# Designing an antibody Fv against ferredoxin

The target was ferredoxin: MATYKIIYDREACIGAGVCAAVADKVWVMNDDGKADLVGGKEENGKWVREIDESELEANKQAAEGCPAVVIEIVNKDTDEKVFPK

The starting Fv, with its heavy chain (HC) and light chain (LC) each numbered sequentially: VH: DVQLQESGPSLVKPSQTLSLTCSVTGDTSTFYIWSWIRKFPGNRLEYMGYVVITGQTYYNPSLKSRISITRDTSKNQYYLDLNSVTTEDTATYYCANNLGAYWGQGTLVTVSA VL: DIVLTQSPATLSVTPGNSVSLSCRASQSVSEALHWYQQKSHESPRLLIKYASELESGIPSRFRGRGRGTRFRLSINSVETEDFGMYFCQQTRTELFTFGGGTKLEIK

Structure prediction before any mutation:
């Protein structure tokens, strides 16, 4: 089962809330109007979390629903970008 | 098939409110953003604003005091109201979803006395 | 506001030749840059999203590249159906903006 990495640029988030609306197990809205990546760790100014293949589709929808490209998804095993391609 | 269709007046007088409806048919389960965009004479495009699935709206600052975008999810419709129009608001108005994955046919609105 | 400057304003090409259209952003937009085609009397049509991802149903002769402030749309072996207006658009900030467009016309 492949493992994926979410990379989230919280400072660039515009607060639209789409990610929390479509993938509420991984994303919640914070009081400051930006989304939090649940279970994420801060690395080099961005928030990072691993997910498995079962969570991939919902998080692709979350990433595609945030047009600013603040959510990136990478296949951890191959380093291939899943979003954006 | 998803279809978007703009409807409303083609002629509006200066100082009046321009009101347009976008009717959406087909499967909208993947829609996250509902937008209004206009094209002026001379091929200049302007993003007017959008409403996201959470209900939050974002408006072009040049229009902020005059624009309202609202949704009626029970009718699969969303609306543009643009107050206090002038001849400079003459344009073709488009509704669009998901950053232009889906567009209406466009409706020309002329603002003239 | 993020200003997108497209060049050239008009590009004349003989069908079968290849072209490259430029879009420059006034500040970094990361990969949040998209390309549209609009032919006379038609609605805009999304070609490329997120700098380089080809939209479903768009011919593979269209290719996008770039990141940050400099972006290009390439059309390999232009066909007669490709003539029209081309616009770039950024979605990096709350205010989405379009470039001024490039007119692709027959030489």

All structures and binding effects described here were inferred by computation, and none was observed experimentally.

1. The first mutant combined HC Y58I with LC R92L and was predicted to be strongly deleterious. HC Y58 had hydrogen-bonded to the backbone of target I14 and G15 and rested against A16. LC R92 had formed a salt bridge with target D9 and hydrogen bonds to the backbone of A68 and V69. Aliphatic side chains can supply neither kind of bond, which may explain why the mutant could not be placed reliably on the target. The starting design remained the running best.

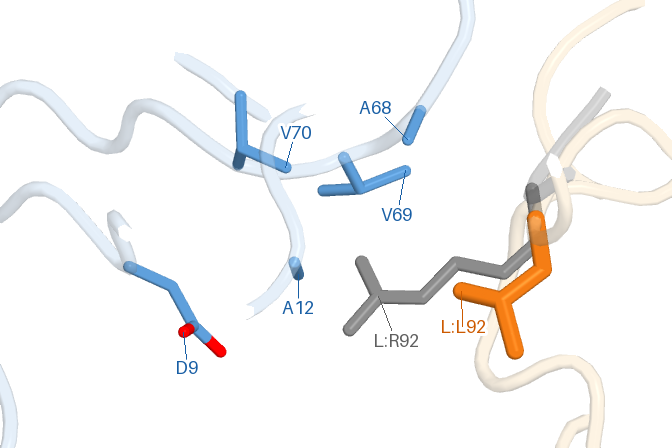
LC R92L near target D9, A68 and V69, with the old side chain in gray, the new one in orange and target residues in blue. These views use one predicted model apiece and draw its polar contacts as dashes; a bond that most other predictions lack is treated as absent in the text.

2. HC L99F together with LC E94Y was expected to hurt badly. HC L99 had lain against target P67, and LC E94 against target I14. No dependable binding mode emerged with the two aromatic rings. Crowding was a possible cause, but this pair could not show at which site.

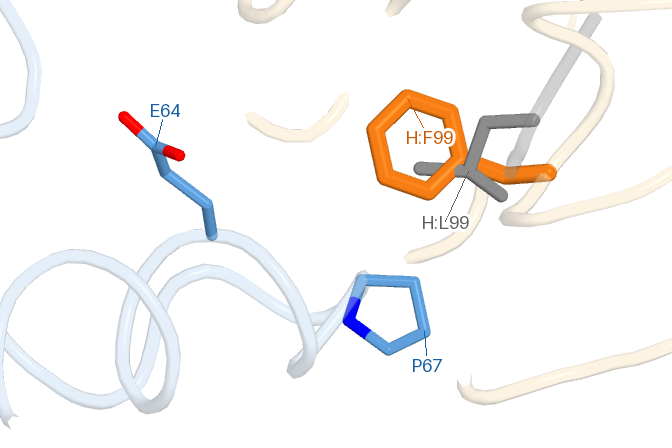
HC L99F with target E64 and P67.

3. For HC Y32K with LC R92F, the prediction was again strongly deleterious. HC Y32 had covered target V18, V22 and G65, a nonpolar patch that offers little to a charged lysine. Phenylalanine at LC 92 could not pair with target D9 as arginine had. Either change might account for the unresolved complex.

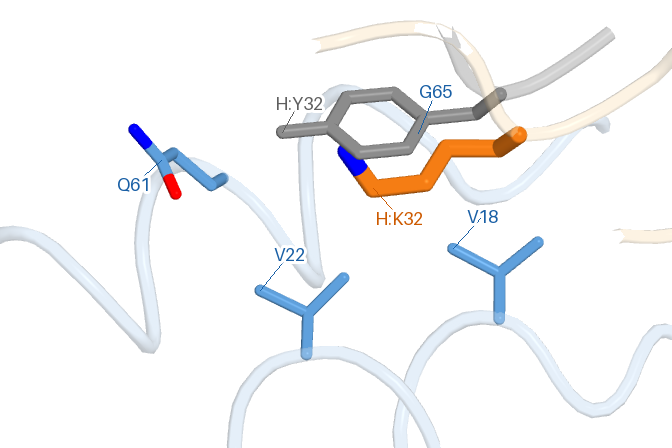
HC Y32K beside target V18, V22 and G65.

4. Pairing HC L99A with LC R92Y was also expected to hurt severely, and left the binding geometry uncertain. Alanine offers much less surface to target P67 than leucine, and tyrosine lacks the charge that complemented target D9. Every mutant lacking LC R92 had fared very poorly, suggesting that the arginine mattered, although each carried another replacement.

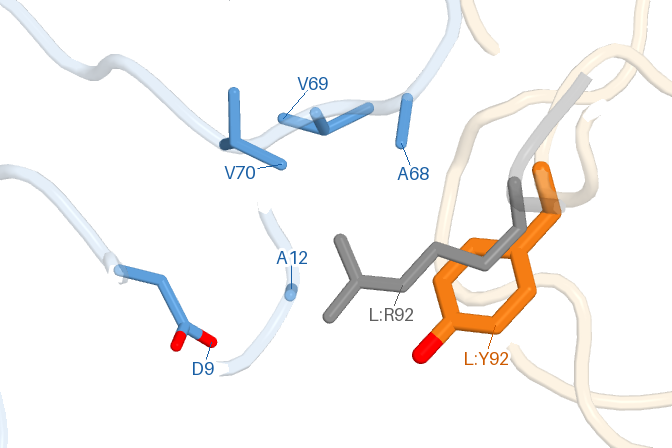
LC R92Y near target D9, A68 and V69.

5. HC Y32N alone was predicted to be deleterious. Where tyrosine had spread across target V18, V22 and G65, asparagine only grazed V18 and G65. A short polar side chain was probably a poor cover for this hydrophobic patch.

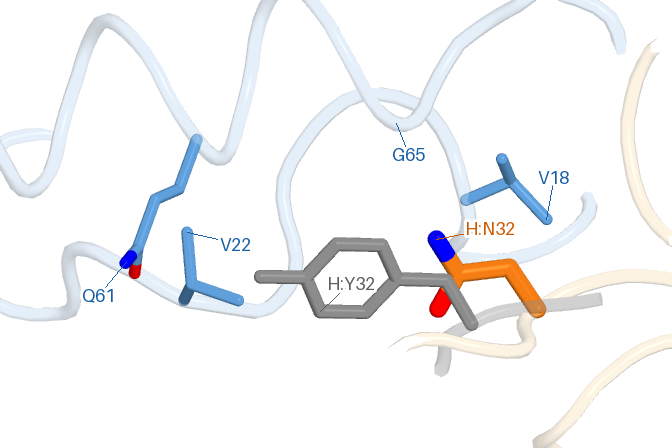
HC Y32N with target V18, V22 and G65.

6. The charge reversal LC E94K was predicted to be roughly neutral. Lysine leaned on target I14 as glutamate had, suggesting that the flexible carbon stem mattered more than the charge at its tip. Elsewhere, HC Y32 lost target V22, HC V52 lost A16 and LC E31 lost P84, at no evident net cost. The replacement was not kept.

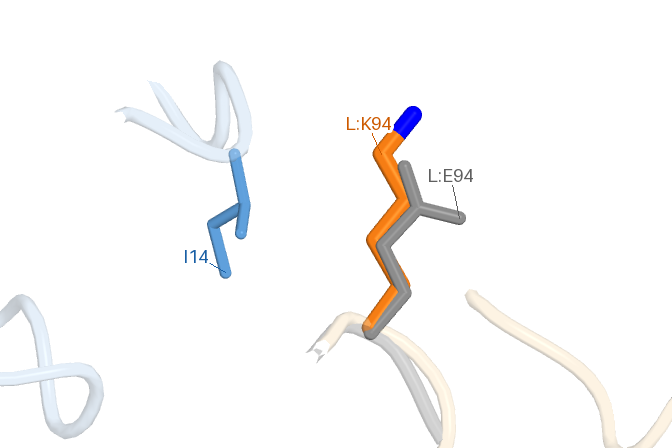
LC E94K next to target I14.

7. HC Y32E was expected to hurt. Glutamate kept the contact with target V18 but gave up V22 and G65. Nearby, HC I53 shifted from target V18 to G17, which HC T54 no longer touched. Like asparagine, glutamate seemed unable to stand in for a broad aromatic face.

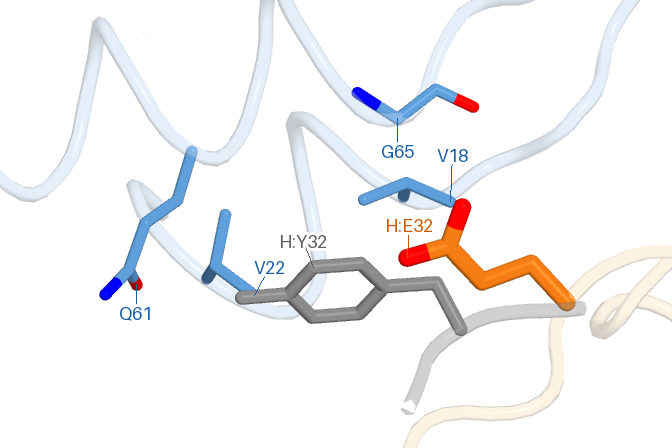
HC Y32E beside target V18, V22 and G65.

8. On its own, LC E94Y was predicted to be strongly deleterious. The glutamate had touched target I14, whereas the tyrosine mutant had no trustworthy placement. Since lysine had been tolerated, the rigid, bulky ring was a likelier problem than the loss of negative charge. This replacement could have sufficed to spoil the second mutant, leaving the effect of HC L99F unknown.

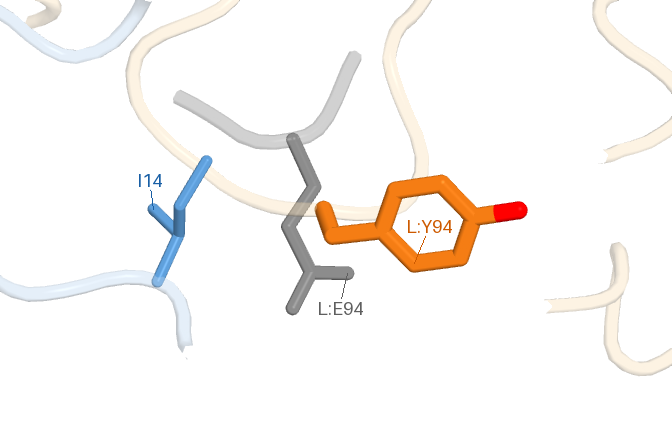
LC E94Y next to target I14.

9. The mutant carrying HC Y32L and HC T54V was expected to hurt. Leucine reached target V18 and G65 but missed V22. Valine, lacking threonine's hydroxyl, lost the hydrogen bond to the backbone of target A16 and only brushed A16 and G17. HC I53 also left target V18, and HC L99 left P67. Both replacements apparently loosened the fit, though their shares could not be separated.

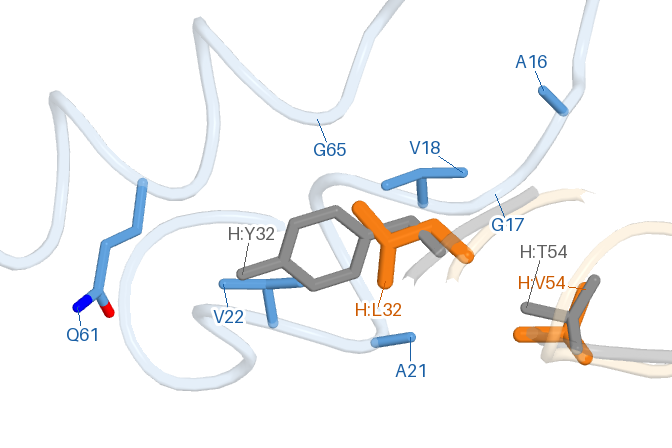
HC Y32L and HC T54V with target A16, G17, V18, V22 and G65.

10. Combining HC Y58I with LC A32Y gave a strongly deleterious prediction and no credible complex. Isoleucine again removed the hydroxyl available to the backbone of target I14 and G15. LC A32 had sat against target A68, where a tyrosine may simply have been too large.

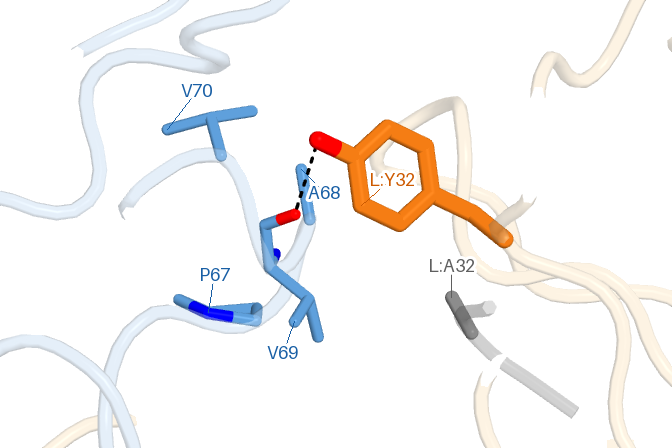
LC A32Y near target P67, A68 and V69.

11. HC I33K plus HC V52L was expected to hurt greatly. HC I33 had contacted target P67, and HC V52 target A16. The mutant's position on the target could not be established, so any explanation was tentative: lysine may have buried a charge beside the proline, or leucine may have overfilled valine's space.

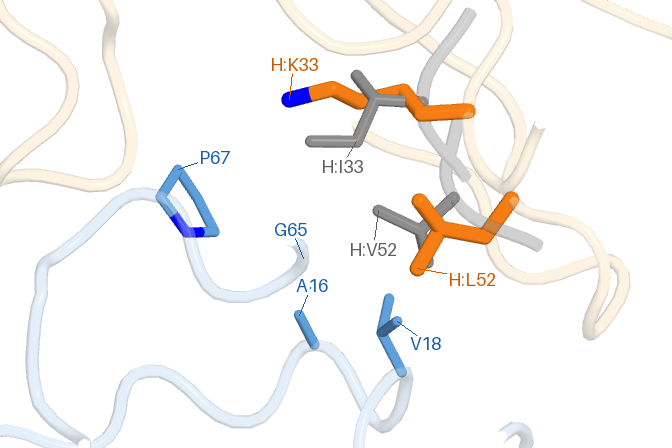
HC V52L and HC I33K with target A16, V18 and P67.

12. HC T54I with HC Q56R was predicted to be beneficial. Isoleucine surrendered threonine's hydrogen bond to target A16 but nestled against A16, G17 and M29. Glutamine had only skimmed target G15, whereas the longer arginine hydrogen-bonded to the backbone of G33. LC Y50 gained a hydrogen bond to the backbone of target C66 while losing contact with P67, and HC I53 left V18. The extra reach of the new side chains plausibly outweighed the losses, and this mutant became the running best.

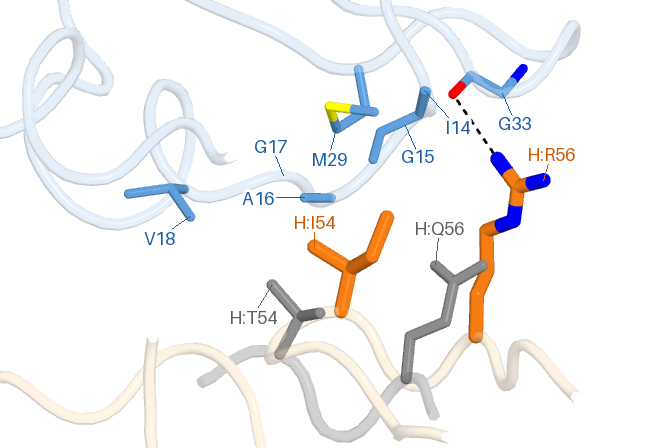
HC T54I and HC Q56R with target G15, A16, G17, M29 and G33.

13. Against this running best, HC I54R was expected to hurt. Arginine still reached target M29 but abandoned A16 and G17. Length alone was apparently not enough, and isoleucine's branched, nonpolar shape seemed to fill the nearer space better.

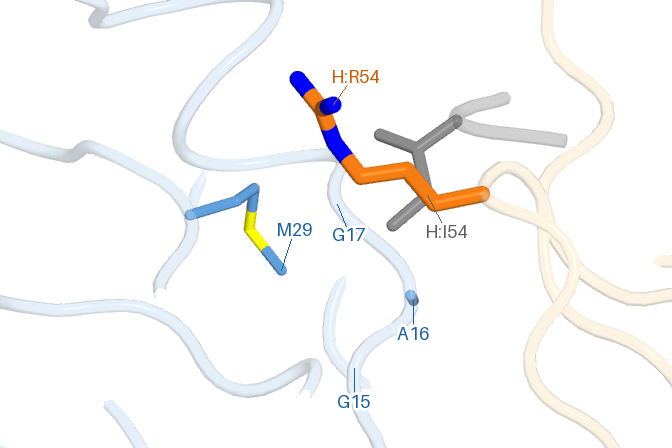
HC I54R beside target A16, G17 and M29.

14. The reversion HC I54T, accompanied by LC E94K, was predicted to be deleterious. Threonine recovered its hydrogen bond to target A16 and still touched G17, but lost M29. LC K94 stayed against target I14, while LC Y50 lost its bond to target C66. Because LC E94K had earlier looked neutral, the loss of isoleucine was the likelier cause.

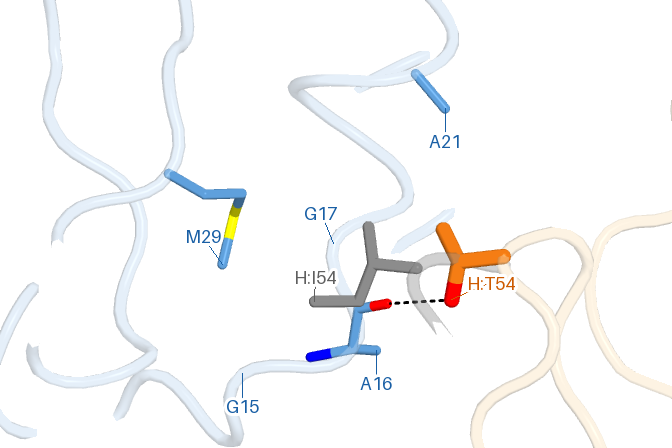
HC I54T with target A16, G17 and M29.

15. LC Y50H was expected to help. Histidine preserved tyrosine's hydrogen bond to the backbone of target E64 and its contacts with E64 and F83, but dropped the bond to C66 and the contact with V69. LC R92 newly settled against target A68. The smaller ring may have let its neighbors fit better, though the contacts did not clearly explain the gain. This mutant became the running best.

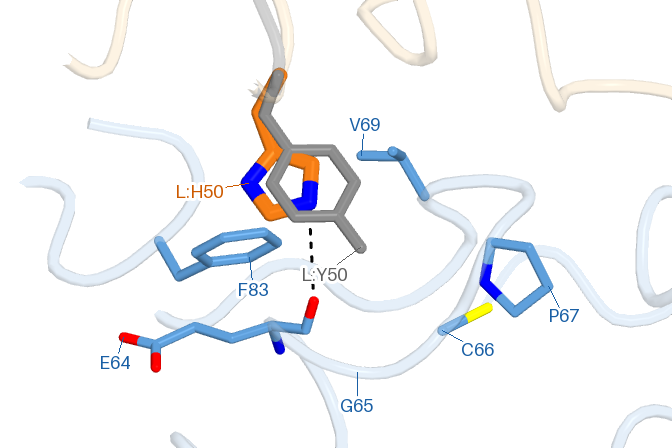
LC Y50H among target E64, C66, V69 and F83.

16. For HC Y32L with HC R56N, the prediction was deleterious. Leucine touched target V18 and V22, just as tyrosine did in the running best. HC R56 had by then been hydrogen-bonding to the backbone of target G15 and G33 and lying against G33, whereas asparagine made only glancing contact with G15. That pointed to the shortening at HC 56, without clearing the leucine.

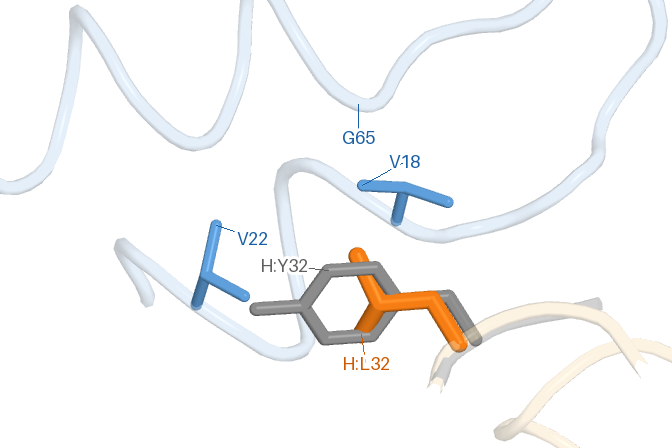
HC Y32L beside target V18, V22 and G65.

17. HC Y50F with LC E31Q was predicted to be beneficial. HC Y50 had only brushed target I14, and phenylalanine made no persistent target contact. LC Q31 touched target P84 as glutamate had. Elsewhere, HC Y58 gained a hydrogen bond to the backbone of target A16, while HC R56 stopped resting against G33. The benefit may have been indirect, and neither replacement could be credited alone. Both were kept.

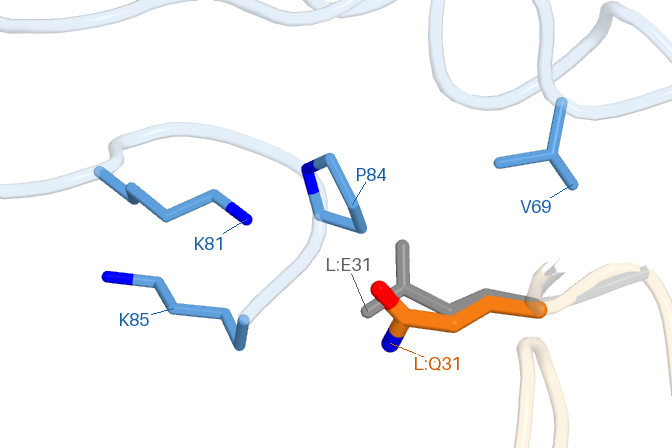
LC E31Q near target K81, P84 and K85.

That last mutant was the best overall, carrying HC Y50F, T54I and Q56R with LC E31Q and Y50H. It had a confidently modelled interface and was predicted to be a large improvement on the starting design.

The final sequence was: VH: DVQLQESGPSLVKPSQTLSLTCSVTGDTSTFYIWSWIRKFPGNRLEYMGFVVIIGRTYYNPSLKSRISITRDTSKNQYYLDLNSVTTEDTATYYCANNLGAYWGQGTLVTVSA VL: DIVLTQSPATLSVTPGNSVSLSCRASQSVSQALHWYQQKSHESPRLLIKHASELESGIPSRFRGRGRGTRFRLSINSVETEDFGMYFCQQTRTELFTFGGGTKLEIK

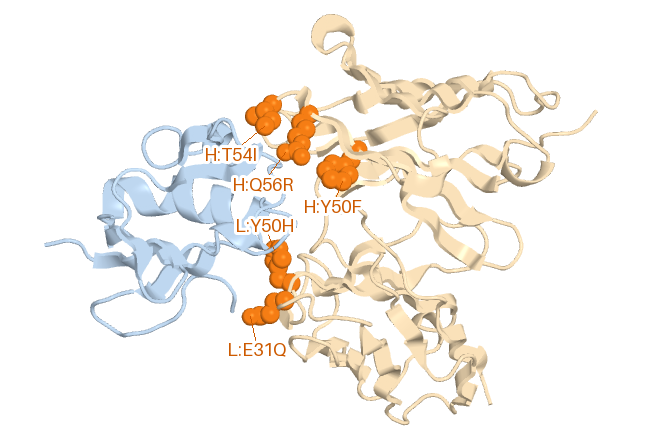
The whole final complex, with the target in pale blue, the binder in pale orange and side chains that differ from the start as orange spheres.

Around target I14 to G17, the predictions favored nonpolar packing combined with hydrogen bonds to the backbone. That meant isoleucine at HC 54 reaching target M29, a long donor such as arginine at HC 56 reaching G33, and tyrosine at HC 58. The target's V18 and V22 patch was best covered by tyrosine at HC 32.

Around target P67, the favored design retained hydrophobic HC I33, HC L99 and LC F96, with LC T91 bonding to the backbone. It also kept a small LC A32 against target A68 and LC R92 paired with target D9, although none of these residues was tested alone. At LC 50, histidine was preferred to tyrosine beside target E64 and F83.

The predictions argued against short polar or acidic residues at HC 32, arginine at HC 54 and tyrosine at LC 94, where a flexible side chain of either charge was tolerated. More tentatively, they discouraged giving up the polar groups of HC R56, HC Y58 or LC R92.